Designing a minibinder for a Colletotrichum ABM domain-containing protein

The target is an ABM domain-containing protein from Colletotrichum, possibly one domain of it: MTQIVELGWIPVKQDYEDSPVTTSIKELHSKVIGSSDLVGQWEGVQGPGGLDGCPVKSVHLAAVWTSVEAADAAKQSPDGLEMRKLWGQVIEMSSPSGPVLPWTGYFNLGGGDFAKVAASNVVLLTGSYLPVDANTAAFEEKWQSMMRAQASSGGVTAGFLAGVNGWSIGEVVYKGEKKKAFMVVTGWDSEESVKAAIGGDKRAKFEEALKEFNIQQQEHVCTGLKKIK

The starting minibinder is: MSLLSAFLKDAKSALEEFEEDDEEDLESHEELHEKLRAGMAIAFLDIAFGGYSYSSKRKISDEQYEEFQDVFEKYLKYVKKYQKLKEDRE

Every structure and binding outcome here is a computed prediction, and none comes from measurement.

1. What do A41→L in the binder's helix 2 and F72→A in helix 3 do? The variant ranks far worse than the parent sequence (the best design so far, here the starting one) and is not kept. A41 rested against target I91 and M93, and F72 against L101 and G176. The variant cannot be placed reliably; crowding at 41 or a cavity at 72 could be responsible.

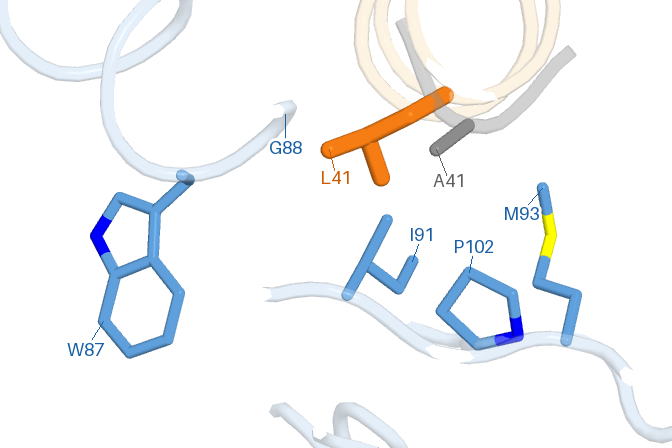
Binder change A41→L near target I91 and M93, with the old side chain gray, the new one orange and target residues blue. The close-ups each come from a single predicted structure, whose polar contacts are dashed; the description keeps to bonds found in a majority of the models.

2. How about A41→V, with V79→F in helix 3? Computed binding goes down sharply, so the parent sequence stays. No dependable binding mode emerges. V79 had lain against target S94 and P99. Both trials enlarge A41, suggesting little room beside target I91 and M93, though neither tests that alone.

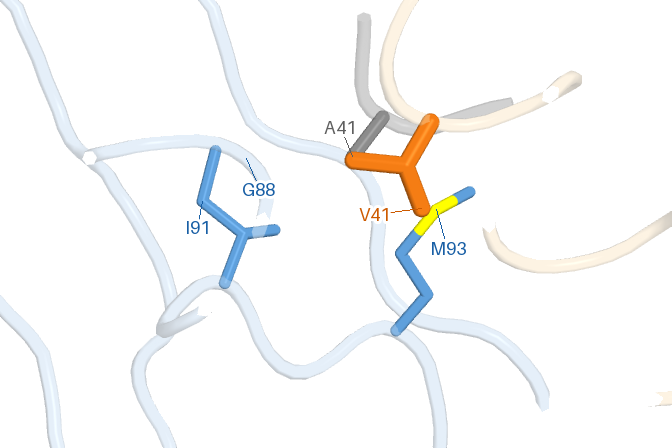
Binder change A41→V beside target G88, I91 and M93.

3. What follows from F44→Y and A48→Q in helix 2, plus F72→Y? The variant ranks better and becomes the parent sequence. Y72 keeps the contact with target L101, adds M93 and P99, and hydrogen-bonds to the backbone of M93 and V100, which phenylalanine's side chain cannot do. Y44 lies against target L101 and P102 instead of P102 and V173, while Q48 only grazes the target. The new hydrogen bonds plausibly help, but the credit cannot be divided.

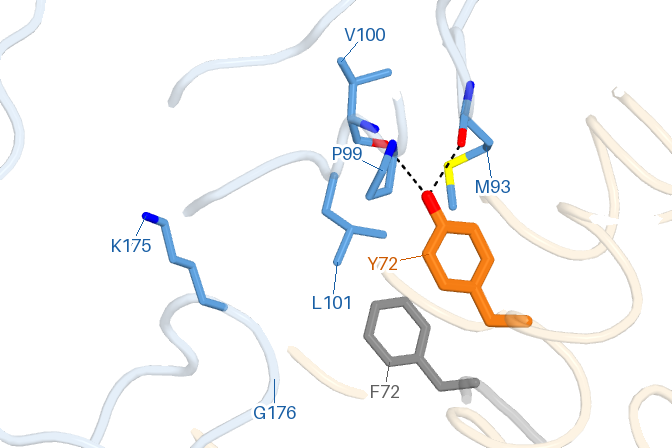
Binder change F72→Y among target M93, P99, V100 and L101.

4. Does Y75→F in helix 3 matter? It is predicted to be tolerated, with no real gain, and is not adopted. The ring's contact with target M93 fades, while binder Y44 picks up M93 and V173. The hydroxyl at 75 seems dispensable.

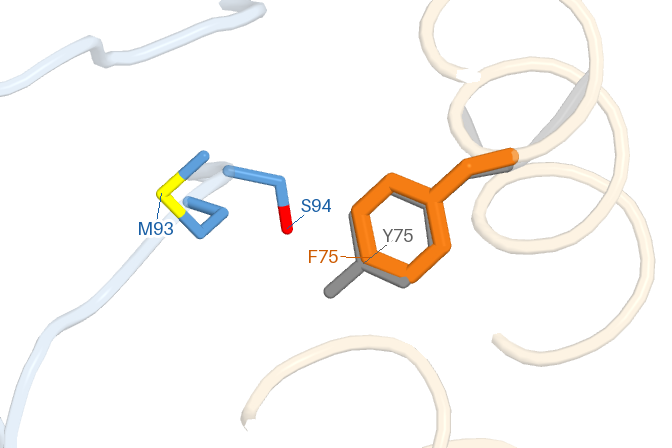
Binder change Y75→F near target M93 and S94.

5. What happens with R37→L in helix 2? It is predicted to be severely damaging and is dropped. Despite the like charge of target K13 nearby, R37 lay against K13 and M93 and hydrogen-bonded to the backbone of G88, Q89 and I91. Leucine cannot donate those bonds, which may be why the complex becomes uncertain.

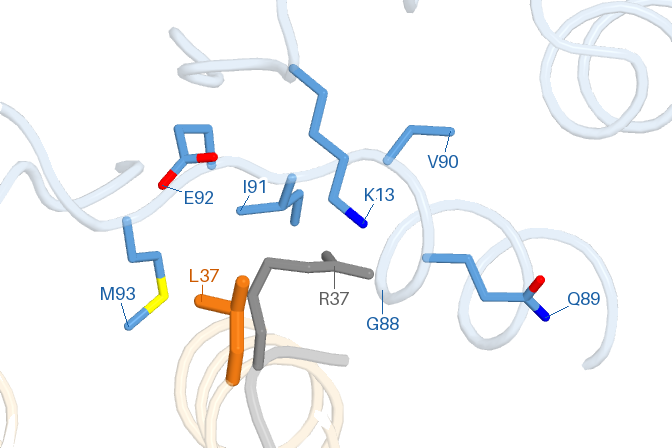
Binder change R37→L near target K13, G88, Q89, I91 and M93.

6. What does S55→G do in the loop after helix 2? Computed binding holds steady, and the parent sequence is retained. Serine had no consistent contact and glycine merely brushes target G170 and E171, so this side chain probably contributes little.

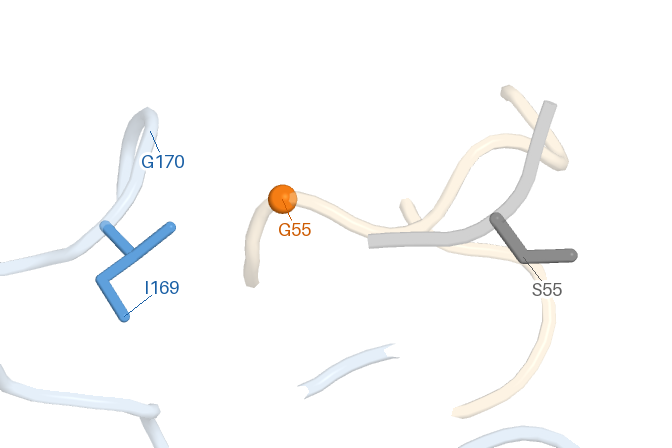
Binder change S55→G near target I169 and G170, with the old binder laid onto the new pose.

7. How does the binder fare with M40→E in helix 2, Y54→K in the loop and Q69→H in helix 3? It ranks far worse, and the changes are discarded. M40 had touched target M93, Y54 had touched V68, and Q69 had hydrogen-bonded to the G176 backbone. Putting charges against nonpolar side chains may be costly, but without a credible model of the complex the cause stays open.

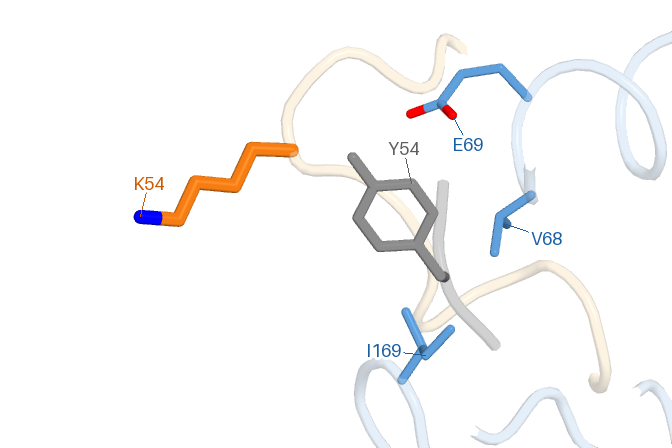
Binder change Y54→K near target V68, E69 and I169, with the variant laid onto the earlier design's pose.

8. What comes of F49→E in helix 2 with V79→L? The variant is predicted to bind more weakly and is set aside. F49 lay against target K75 and T104. Glutamate forms salt bridges with K75 and R84, but loses T104 and approaches the like-charged E6, which may offset them. L79 meets target S94 more fully than valine did, and its share in the result is unknown.

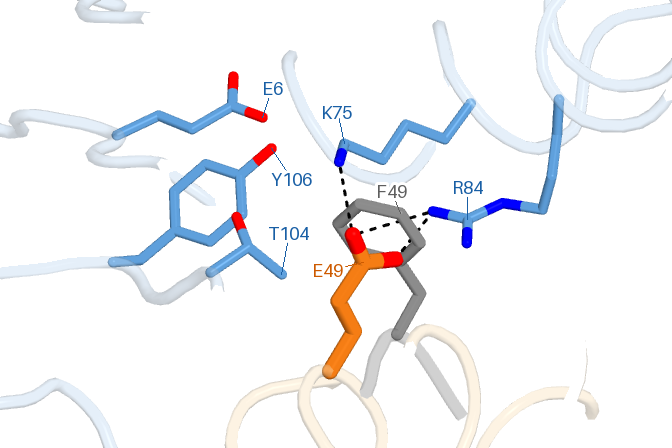
Binder change F49→E among target E6, K75, R84 and T104.

9. What is the effect of Y72→H? Computed binding goes down, so tyrosine stays. Histidine still touches target L101, but gives up M93, P99 and the hydrogen bonds to the M93 and V100 backbone. The shorter side chain probably cannot reach them.

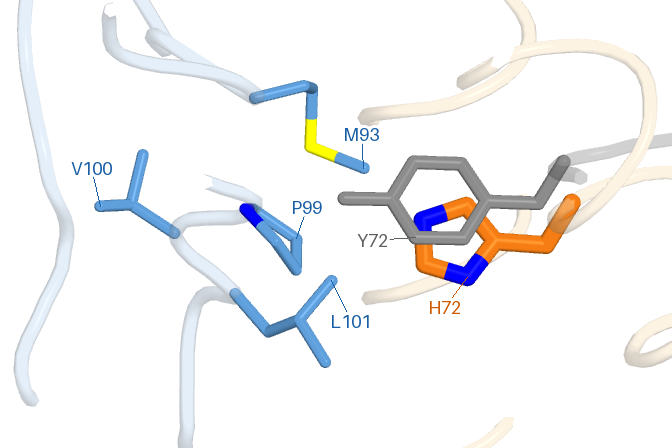
Binder change Y72→H beside target M93, P99, V100 and L101.

10. What if R37→L comes with I42→V and Y44→F, all in helix 2? The combination ranks far worse and is not kept. L37 only skims target G88, without arginine's hydrogen bonds. V42 trades target K85 and G88 for R84, while F44 keeps tyrosine's partners. Given trial 5, losing R37 could account for the drop.

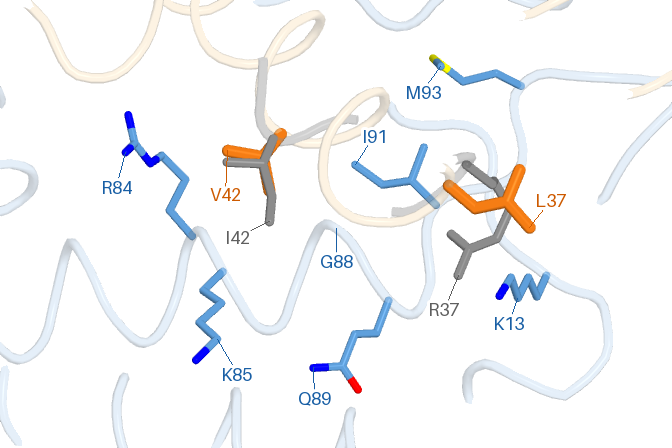
Binder changes R37→L and I42→V near target R84, K85, G88 and I91.

11. Where do Y44→F, Y52→W at the end of helix 2, and Y72→M lead? Together they are predicted to be damaging, and the parent sequence stands. F44 still meets target L101 and P102, and W52 still meets V173 and K178. M72 loses tyrosine's hydrogen bonds and hardly reaches target M93 and L101, making it the likeliest cause.

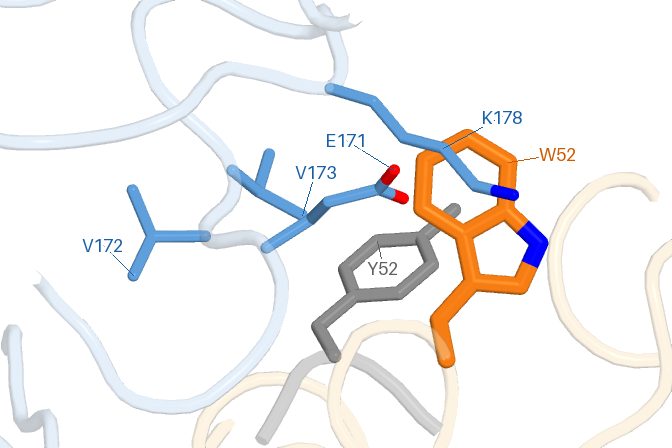
Binder change Y52→W beside target V173 and K178.

12. What about R37→K? The variant is predicted to bind far more weakly and is rejected. Lysine remains near target K13 and gains a salt bridge with E92, but loses M93 and the bonds to the G88, Q89 and I91 backbone. Charge alone seems insufficient: arginine's broad guanidinium group can address several carbonyls at once.

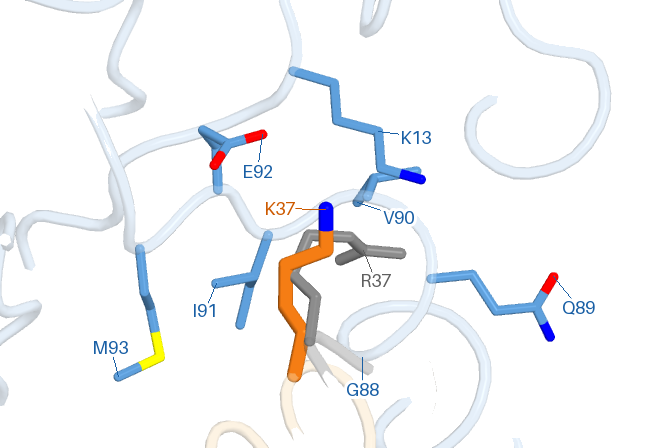
Binder change R37→K near target K13, G88, Q89, I91 and E92.

13. How does R37→Y compare? Computed binding goes down steeply, and arginine stays. The variant has no trustworthy placement on the target. A rigid ring with a single hydroxyl presumably cannot reproduce arginine's hydrogen bonds.

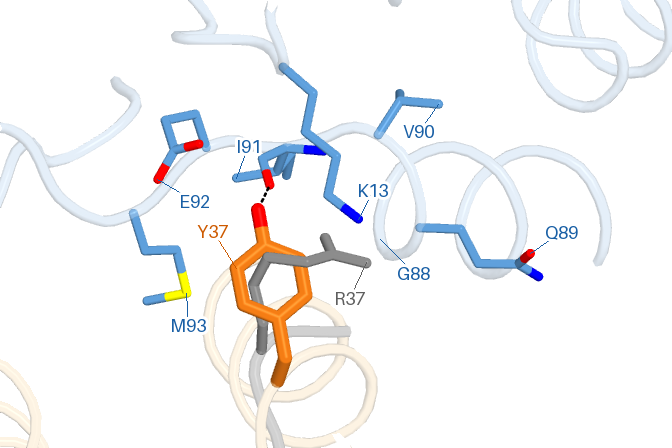
Binder change R37→Y near target G88, Q89, I91 and M93.

14. What results from D46→R in helix 2, Y52→K and Y72→V? This set ranks worse and is dropped. The salt bridge from D46 to target R84 becomes a meeting of like charges. K52 gives up target V173 and K178, and V72 loses tyrosine's packing and hydrogen bonds. Any of these could outweigh the new backbone bonds made by binder Y44 and Q48.

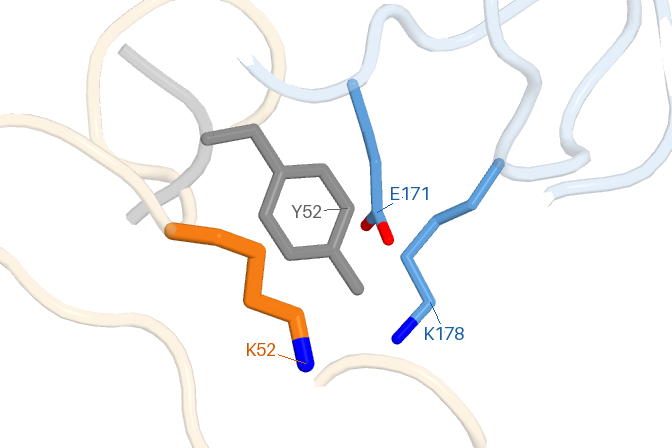
Binder change Y52→K near target E171 and K178, with the old binder laid onto the new pose.

15. What does Y65→L in helix 3 bring? It is predicted to be advantageous and enters the parent sequence. Tyrosine lay against target V173 and G176; leucine lies along G176, E177 and K178. Binder Y44 and Q48 now reach V173 as Y52 leaves it, so the smaller residue may let its neighbours settle differently.

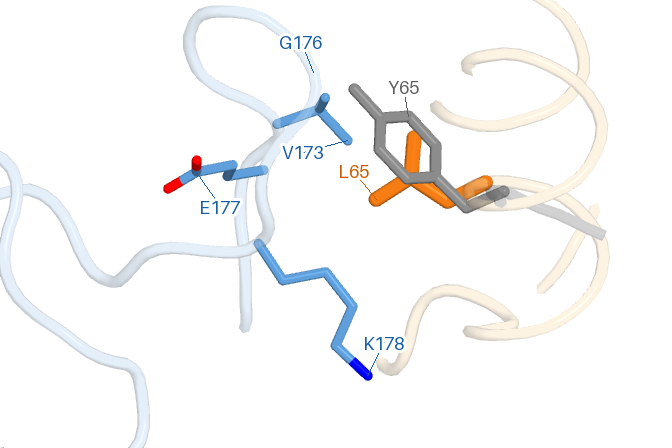
Binder change Y65→L beside target V173, G176, E177 and K178.

16. How do M40→L and F49→K perform? The variant is predicted to bind more tightly, and both are carried forward. Their own contacts hardly explain it: L40 loosens its hold on target M93, and K49 leaves K75, R84 and T104 to graze D72 and Q76. The gain may lie elsewhere, as binder Q48 hydrogen-bonds to the P102 backbone, G51 pairs backbones with E171, and R58 forms a salt bridge with E69.

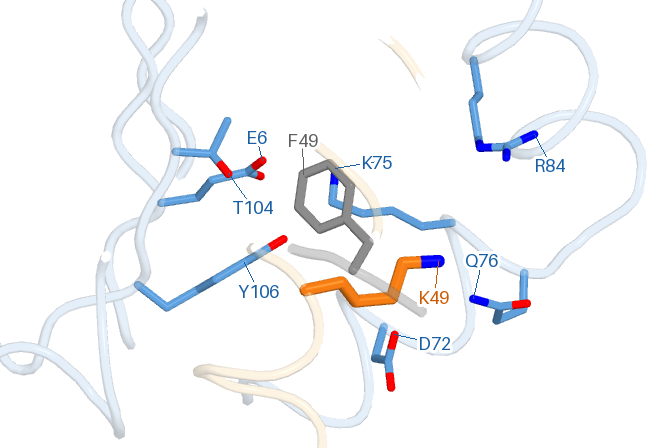
Binder change F49→K near target D72, K75, Q76, R84 and T104.

17. What do I42→T and Y54→P accomplish? The variant ranks about level with the parent sequence, which is retained. T42 keeps target R84 but loses G88. Y54 by now has no stable contact, whereas proline meets target E69 and D72. The effects may be small or may cancel.

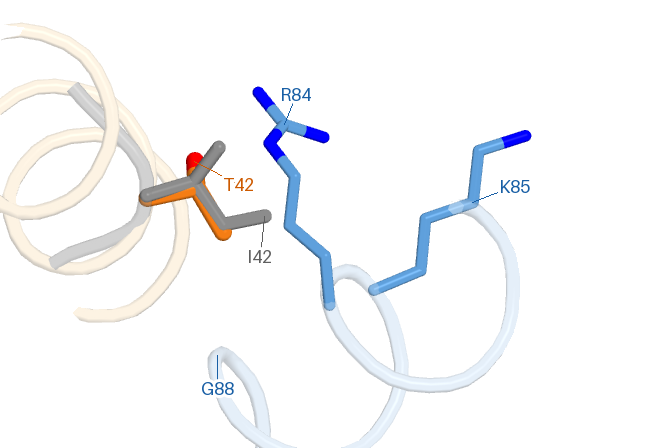
Binder change I42→T beside target R84, K85 and G88.

18. What happens with R37→N and V79→Y? Computed binding goes down, and neither is adopted. N37 touches target M93 and hydrogen-bonds to the I91 and M93 backbone, but misses G88 and Q89. Y79 extends a faint contact with target S94 into packing on S94 and S95. Partial hydrogen bonding may explain why the drop is milder than with other replacements of R37, though Y79 and the different parent sequence cloud the comparison.

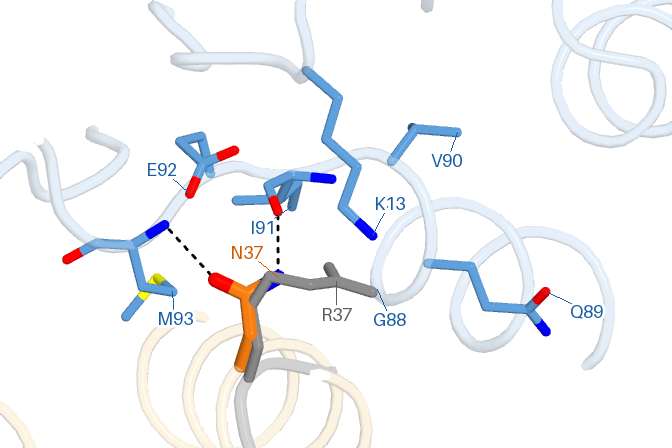
Binder change R37→N near target G88, Q89, I91 and M93.

The best design, from trial 16, carries M40→L, F44→Y, A48→Q, F49→K, Y65→L and F72→Y. It ranks far better than the start, and its interface is predicted with confidence: MSLLSAFLKDAKSALEEFEEDDEEDLESHEELHEKLRAGLAIAYLDIQKGGYSYSSKRKISDEQLEEFQDVYEKYLKYVKKYQKLKEDRE

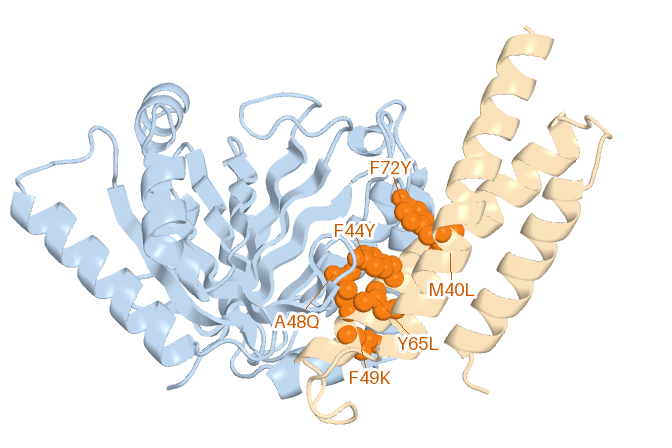
The whole final complex, with the target pale blue, the binder pale orange and side chains that differ from the start as orange spheres.

The predictions favor a binder that hydrogen-bonds to the target's exposed backbone and covers the nonpolar residues beside it. The clearest preferences are arginine at binder position 37, for target G88, Q89 and I91, and tyrosine at 72, for target M93, V100 and their neighbours P99 and L101. Leucine is favored over tyrosine at 65, while 55 accepts glycine and 75 accepts phenylalanine.

Less directly, they favor a small residue at binder position 41 against target I91 and M93, an aromatic at 44 over L101 and P102, glutamine at 48 for the P102 and T104 backbone, and aspartate at 46 facing R84. In the final model, binder G51, R58 and I60 also bond to target E171, and E34, R58 and D62 form salt bridges with K13, E69 and K178, respectively.

The predictions argue against replacing binder R37, even with lysine, or shortening Y72. On evidence from combined changes only, they also discourage bulk at 41, glutamate at 40 or 49, and a positive charge at 46.